# An antibody Fv against a Rhodospirillales ribonucleoside-diphosphate reductase

A cysteine lies midway along the target strand that runs beside the antibody's CDR-H3, and the rest of the site spreads over neighboring strands and a helical face. The target is a ribonucleoside-diphosphate reductase from Rhodospirillales, possibly a single domain of it. All structures and outcomes here come from computer prediction, with no experimental check.

Target: MERQRLPNRRLCLTETLEWCEHTWLMNVGFDVDGRVREVFIDGNKVGSLFEGLLDDACVLVSHLLQIGRTPADLVRRLGGSEAEPASPIGLVARQLARLEADAGVIVREVYALAGQRGAAE

Starting Fv: VH: EVQLVESGGGVVQPGRSLRLSCAASGFTISGYFMHWVRQAPGKGPEWVAVIFGDGGNKHSADSVKGRFTISRDNSFNTLYLQMNSLGPEDTAVYYCARLVLKGLRFEGEPYEDFWGQGTLVTVSS VL: QSVLTQPPSVSGAPGQRVTISCTGSSSNIIYFNLVHWYQQLPGRAPKLLIFDNNNRPSGVPDRFSGSKSGTSASLAITGLQTEDEAYYYCQSSERLFRDYVFGGGTKVTVL

Structure prediction before any mutation:
């Protein structure tokens, strides 16, 4: 096949994440079943130890999600109260759980619509 | 080239019904979330309704719920808005739109919205 | 239902910078808090100007920029030109993928 197409393009959601005085763009990747499988923070490269740790934590969270953990599993294991996360990664986990619950059906539908338009790849 | 062309607007009396049509070309509407948005004179746009999936998934704004019904005919690549029990508050230009889902898109896709030219609905006695 | 609040008008001389604010409720801005901006020239449908708070679609000049902080978003126009005279609307949503909410619009006047 001489023509190249971008099969299996990943459906992503971008959302503002705010913690105290920090503001980030959080990017969330979904699989075809509407489950969250990855997360990363966009645009942060300042030599801050704090933001470096958050980036690395998101890498580890993404790995856990990709091997079968759920955002709800992560929320249960991370510190903080029901009302307040103890850390920015705790906030990330809570937002992932909310997004999976709120967006999962729509994500599945968007993937299904994309298959109708051209090719299932 | 993507185009959306609305029709069916006009002047109607309060309490009457009207059906708007939106003919799409350059893409297949069944593969997209399709919307109706209206704009009353001198005001900002107001979202009215959305249809997606196999056509069974429909949502409408509280201001028109129960009175307006969005639908589509994939064979004619056409979107519809059935408007019942019209009142003066429904006077507006009605736009058909293909809006990108907010913040949700495939990796690498450009962000693109498309709006039709609009069709005017005036409800007056 | 939450309404996005914009000033009804702003004005500036050619070459100046103007800003347009867009303020929503805490719940609207916090949850699905990507803000989009539309330019509407007289007699035309709105056109996308800024998406996802601060991104420009292809073809939009870089003198247009967006930002968001907390419950407020802002559109800035630098180097104001006469063709920028238009209505500008912000948009967000109260729920994911539906319940689109638009601001009331801001008329930009070039003096």
């Amino acid at each position: 096949m001489e023509r190249q197409r971008l099969p299996n393009r990943r459906l992503c959601l971008t959302e503002t994440l705010e913690w105290c005085e920090h503001t980030w763009l959080m990017n969330v990747g979904f699989d075809v079943d509407g489950r969250v499988r990855e997360v990363f923070i966009d645009g942060n490269k300042v030599g801050s130890l704090f933001e470096g740790l958050l980036d690395d934590a998101c890498v580890l969270v993404s790995h856990l999600l990709q091997i079968g953990r759920t955002p709800a599993d992560l929320v249960r294991r991370l510190g903080g109260s029901e009302a307040e996360p103890a850390s920015p990664i705790g906030l990330v986990a809570r937002q992932l759980a909310r997004l999976e619950a709120d967006a999962g059906v729509i994500v599945r539908e968007v993937y299904a619509l994309a298959g109708q338009r051209g090719a299932a790849e | 080239e993507v185009q959306l062309v609305e029709s069916g607007g006009g002047v109607v009396q309060p309490g009457r019904s009207l059906r708007l049509s939106c003919a799409a070309s350059g893409f297949t509407i069944s593969g997209y979330f399709m919307h109706w948005v209206r704009q009353a004179p001198g005001k900002g746009p107001e979202w009215v309704a959305v249809i997606f999936g196999d056509g069974g998934n429909k949502h409408s704004a509280d201001s028109v719920k129960g009175r307006f019904t969005i639908s589509r005919d994939n064979s004619f690549n056409t979107l519809y808005l059935q408007m019942n029990s019209l009142g003066p508050e429904d006077t507006a230009v009605y736009y058909c739109a293909r809006l990108v889902l907010k913040g949700l898109r495939f990796e690498g896709e450009p962000y693109e919205d498309f709006w039709g030219q609009g069709t005017l609905v005036t409800v007056s006695s | 239902q939450s309404v996005l609040t914009q000033p009804p008008s702003v004005s500036g001389a050619p070459g100046q910078r103007v800003t347009i604010s867009c303020t929503g409720s805490s719940s609207n801005i916090i949850y699905f808090n990507l803000v989009h901006w539309y330019q509407q020239l007289p007699g035309r449908a709105p056109k996308l100007l800024i998406f996802d708070n601060n991104n420009r679609p292809s073809g939009v000049p870089d003198r247009f920029s967006g930002s968001k902080s907390g419950t407020s978003a802002s559109l800035a126009i630098t180097g104001l030109q006469t063709e920028d005279e238009a209505y500008y609307y912000c948009q967000s949503s109260e729920r994911l993928f539906r319940d689109y909410v638009f601001g009331g619009g801001t008329k930009v006047t070039v003096l």

Numbering runs sequentially along each chain. Antibody residues are marked VH or VL, and unmarked residues belong to the target. Each mutant is built from and compared with the parent, the best design at that point.

## CDR-H3 and the target's strand

If we swap in VH G103A, does the antibody hold the target any differently? Yes, its predicted hold is weaker. The glycine, in CDR-H3, forms a backbone hydrogen bond with T14. Alanine lacks that bond here and only grazes C12, L13 and T14. Glycine's small size and flexibility may suit a loop lying so close to a strand.

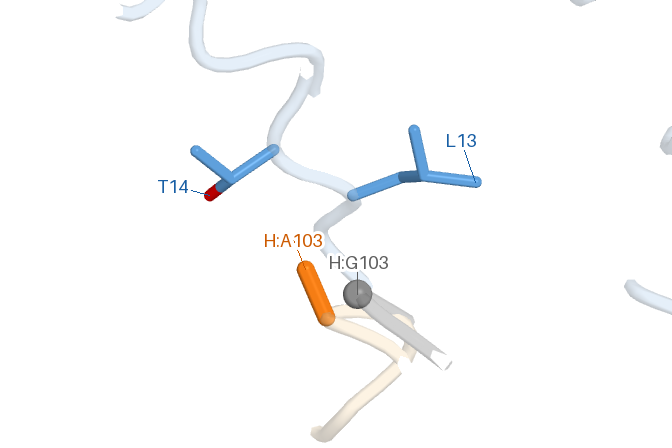
VH G103A beside target L13 and T14, with the old side chain in gray, the new one in orange and target residues in blue. In every panel, a dashed line is a polar contact in that particular model; the text goes by what most predictions agree on, which may be fewer bonds.

Is VH G103A together with VH E109Y better, worse or a tie? Worse, by prediction. This time the alanine keeps the T14 bond, so it does not necessarily break it. Further along CDR-H3, tyrosine rests against R117 in place of the glutamate's salt bridge with R9. VH E107 also loses its salt bridge and backbone bond with R10. Removing a negative charge near these arginines may hurt, but the alanine is already unfavorable alone.

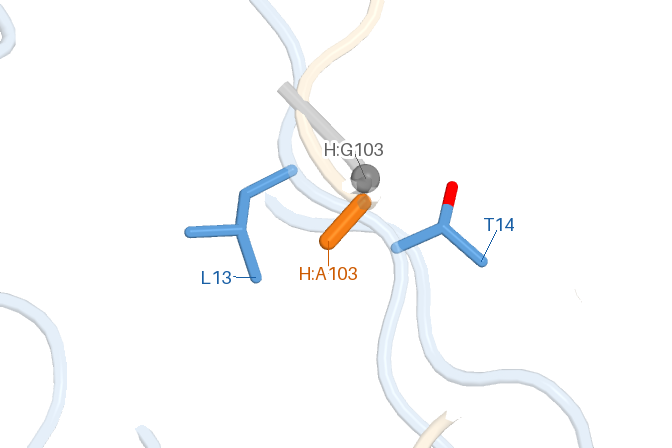
VH G103A in the double mutant, near target L13 and T14.

## The VL loops and CDR-H1

Does binding get better or worse with VL F97A? Much worse, most likely. In the parent, this CDR-L3 phenylalanine lies against A103 and I106 on the helical face. The mutant cannot be placed reliably on the target, which suggests that this nonpolar patch needs more cover than a methyl group offers.

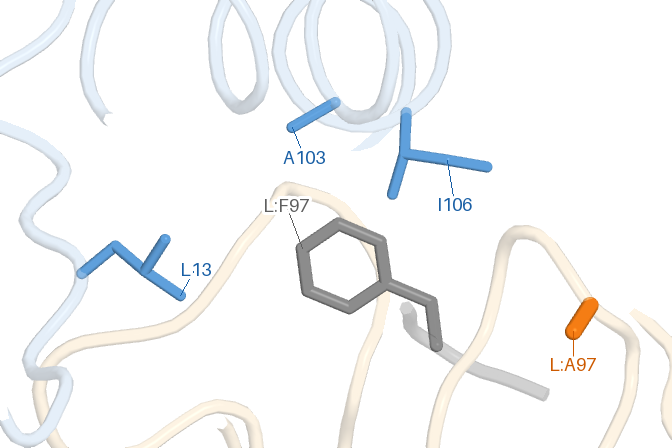
VL F97A overlaid on the parent's pose, with target L13, A103 and I106.

Does VL I30G strengthen or weaken the complex? It is predicted to strengthen it, and the mutant becomes the parent. Neither residue at this CDR-L1 position touches the target consistently. Nearby, however, VL F32 gains contact with E15 and R98 and a backbone hydrogen bond with T16, while VH E109 loses its salt bridge with R9. Glycine may let the loop settle against the strand.

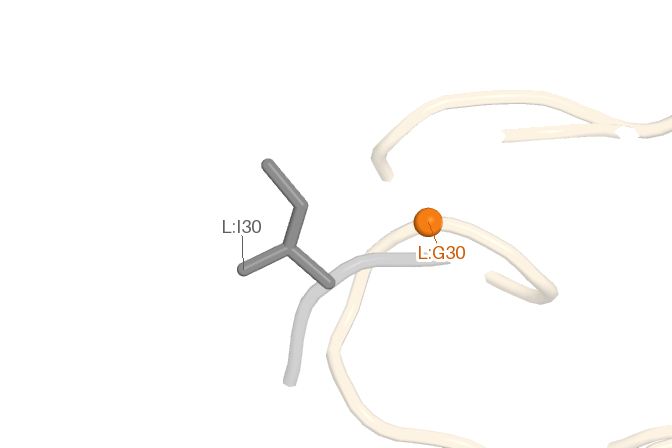
VL I30G, with no target residue near enough to draw.

Relative to the parent, would VH F27E be expected to raise or lower binding? Lower it, and sharply. This CDR-H1 position has no lasting target contact before or after. VH N57 gains a hydrogen bond to target E109, but VL F32 comes away from E15 and R98. Phenylalanine here commonly supports the fold of CDR-H1, so a charge may unsettle the loop, though the contacts do not show this.

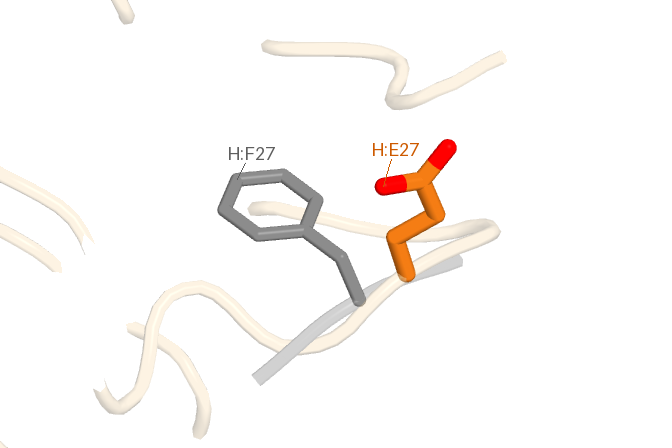
VH F27E with the parent overlaid on the mutant's pose, and no target residue in range.

With VL L34V swapped in, does the hold change? Yes, the modelled hold is far weaker. The CDR-L1 leucine leans on T14 and E15, and the shorter valine keeps neither contact. VL F32 loses E15 and its T16 bond, and VH F52 loses target E109. New contacts, from VH L104 to F30 and VH E109 to R9, do not compensate. Leucine's reach seems to help seat the loop.

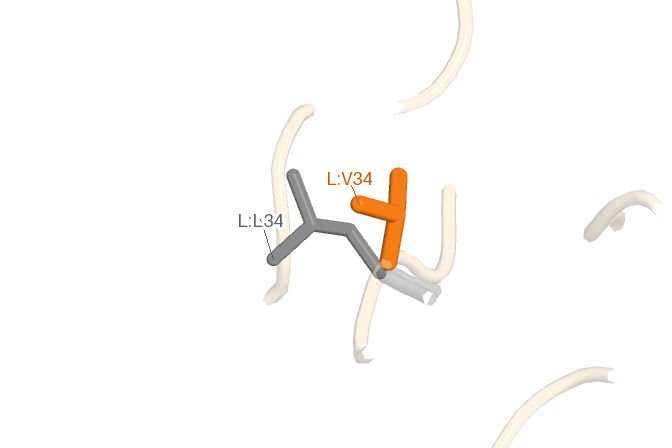
VL L34V with the parent overlaid on the mutant's pose, and no target residue close enough to show.

How should VH G31W with VL D52N be rated: better, worse or a tie? The prediction is worse. In CDR-H1, tryptophan trades the glycine's backbone hydrogen bond to R117 for side-chain contact with R117 and A120, and VH Y32 loses R117. In CDR-L2, asparagine skims T14 and L25 just as aspartate does. Elsewhere, VH N57 bonds to target E109 and VL L96 reaches L99. Crowding around R117 is a plausible cause, but neither mutation is tried alone.

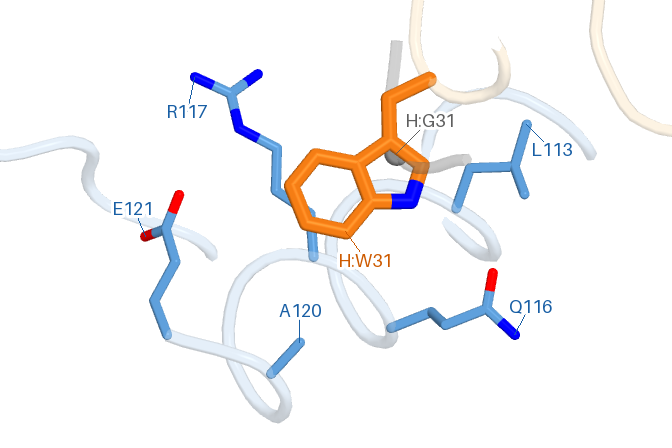
VH G31W near target L113, Q116, R117, A120 and E121.

Is binding likely to get worse or better with VL N54W? Better, most likely, and this mutant takes over as the parent. The CDR-L2 asparagine has no regular partner on the target, whereas tryptophan spreads across T23, W24, L25 and G43. Its broad ring probably buries strand surface that the small polar side chain leaves uncovered.

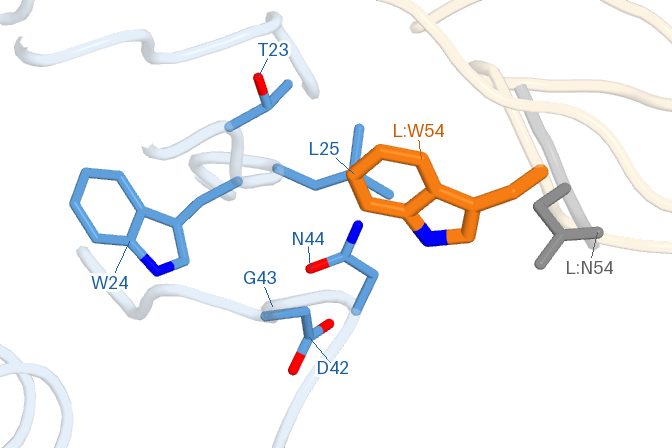
VL N54W with target T23, W24, L25, D42, G43 and N44.

## The VH loops and the helical face

Is the complex strengthened or weakened by VH E109T? Greatly weakened, in the model. In the current parent, this CDR-H3 glutamate forms a salt bridge with R117, and with threonine no dependable pose emerges. Threonine is short and uncharged, so it cannot replace that pairing. Along with the tyrosine mutant, this suggests that an acid suits the position, whether its partner is R9 or R117.

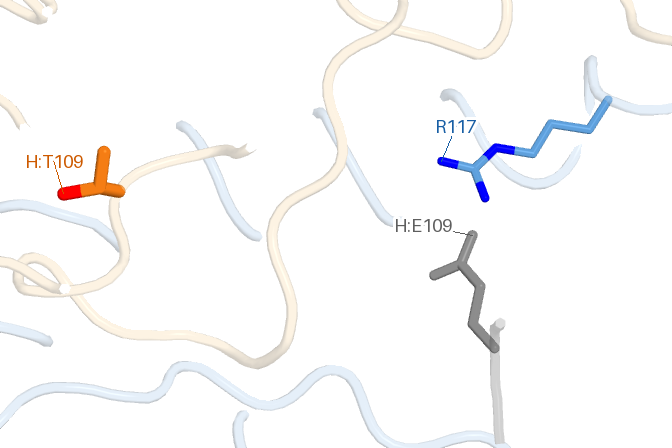
VH E109T overlaid on the parent's pose, beside target R117.

Would VH F33W be expected to raise or lower binding against the parent? Lower it, by a wide margin. The CDR-H1 phenylalanine sits against V110 and L113, and the tryptophan mutant finds no convincing placement. Both residues are aromatic, so the likely problem is a ring too large for the space beside the helix.

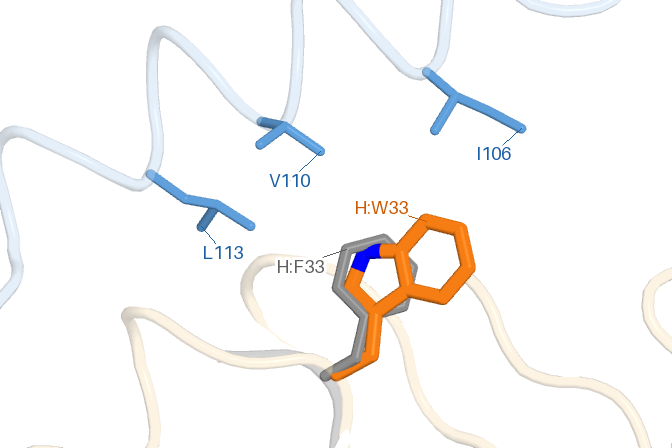
VH F33W overlaid on the parent's pose, with target I106, V110 and L113.

If VH G103L and VH F106I both go into CDR-H3, is the hold any different? Yes, it is predicted to be much poorer. Leucine keeps the T14 backbone bond and adds contact with L13, and VH E109 regains its R9 salt bridge. But where phenylalanine spans R9, L11, V110, Y111 and A114, isoleucine reaches only R9 and L11. Losing this link between strand and helix probably matters, although replacing the glycine may contribute too.

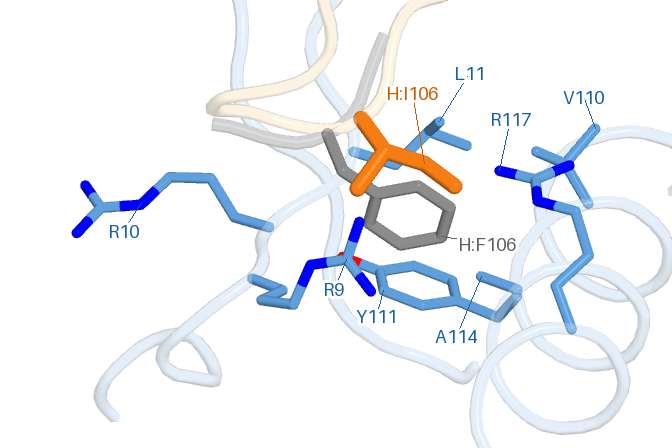
VH F106I among target R9, R10, L11, V110, Y111, A114 and R117.

Better, worse or a tie for VH L101I? A predicted tie, so the parent stays. This CDR-H3 leucine only brushes V110, and isoleucine has no consistent contact. Exchanging similar nonpolar side chains at such a marginal contact appears to matter little.

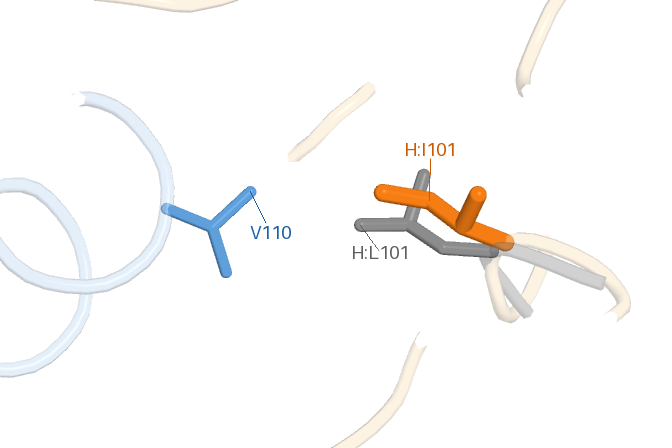
VH L101I near target V110.

## The margins of the site

Does binding improve or worsen with VH G26L and VH K102S together? It most likely improves, and both pass into the parent. In CDR-H1, a faint contact from the glycine to A120 becomes a faint one from leucine to E121. In CDR-H3, neither lysine nor serine engages the target steadily.

The larger changes lie elsewhere. VH T28 meets Q116, VH F52 meets V110 and VH N57 bonds to target E109, while VH F33 leaves V110 and L113 and VH G103 loses its T14 bond. The loops seem to reseat, but the contacts do not reveal which mutation is responsible.

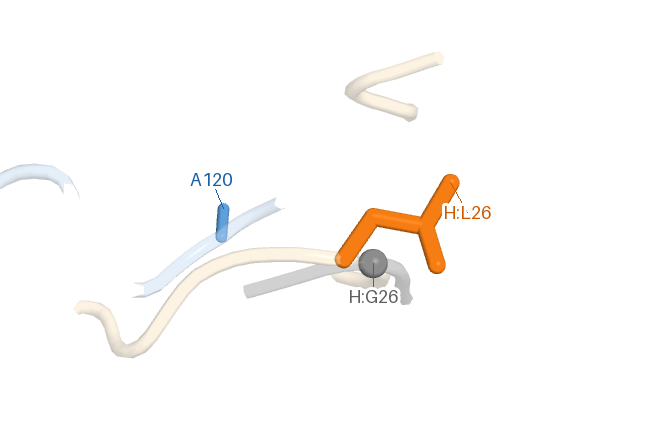
VH G26L near target A120.

Do VH S102G and VL W54N together strengthen or weaken the complex? They weaken the predicted complex considerably. Glycine comes lightly against L13 and T14, where serine has no steady contact. Asparagine gives up the tryptophan's spread over T23, W24, L25 and G43, keeping only a trace of L25. VL F97 gains L13, but VH T28 loses Q116 and VH L104 loses V107. Since tryptophan helps when introduced alone, its removal probably explains part of the drop, while the glycine's share is unknown.

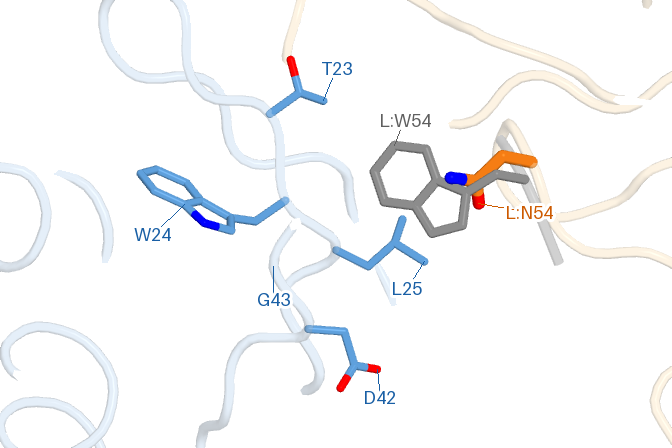
VL W54N with target T23, W24, L25, D42 and G43.

## The whole interface

The best design overall carries VH G26L, VH K102S, VL I30G and VL N54W. It is predicted to bind far better than the starting Fv, with a confidently modelled interface.

Its sequence: VH: EVQLVESGGGVVQPGRSLRLSCAASLFTISGYFMHWVRQAPGKGPEWVAVIFGDGGNKHSADSVKGRFTISRDNSFNTLYLQMNSLGPEDTAVYYCARLVLSGLRFEGEPYEDFWGQGTLVTVSS VL: QSVLTQPPSVSGAPGQRVTISCTGSSSNIGYFNLVHWYQQLPGRAPKLLIFDNWNRPSGVPDRFSGSKSGTSASLAITGLQTEDEAYYYCQSSERLFRDYVFGGGTKVTVL

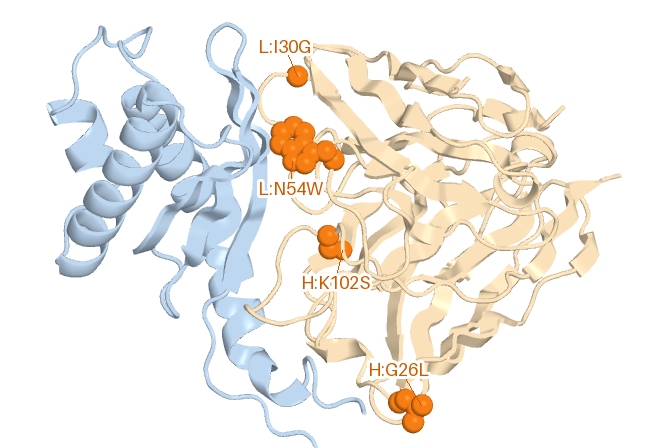
The final complex, with the target in pale blue, the antibody in pale orange and side chains that differ from the start as orange spheres.

What does this target want from a binder? The predictions favor a CDR-H3 that pairs backbone to backbone with R10 and C12, with nonpolar VH L104 and aromatic VH F106 bridging strand and helix. They also favor an acid at VH 109 within reach of the target's arginines, and phenylalanines at VL 97 and VH 33 against the helical face around I106. On the strands, they favor tryptophan at VL 54 over T23 to L25, leucine at VL 34, and glycine at VL 30, which appears to let VL F32 reach E15 and T16.

They weigh against shrinking VL F97 or VL L34, enlarging VH F33 or VH G103, neutralizing VH E109, and placing an acid at VH 27. Bulk at VH 31 and a smaller residue at VH 106 also look unfavorable, though each appears only alongside another mutation.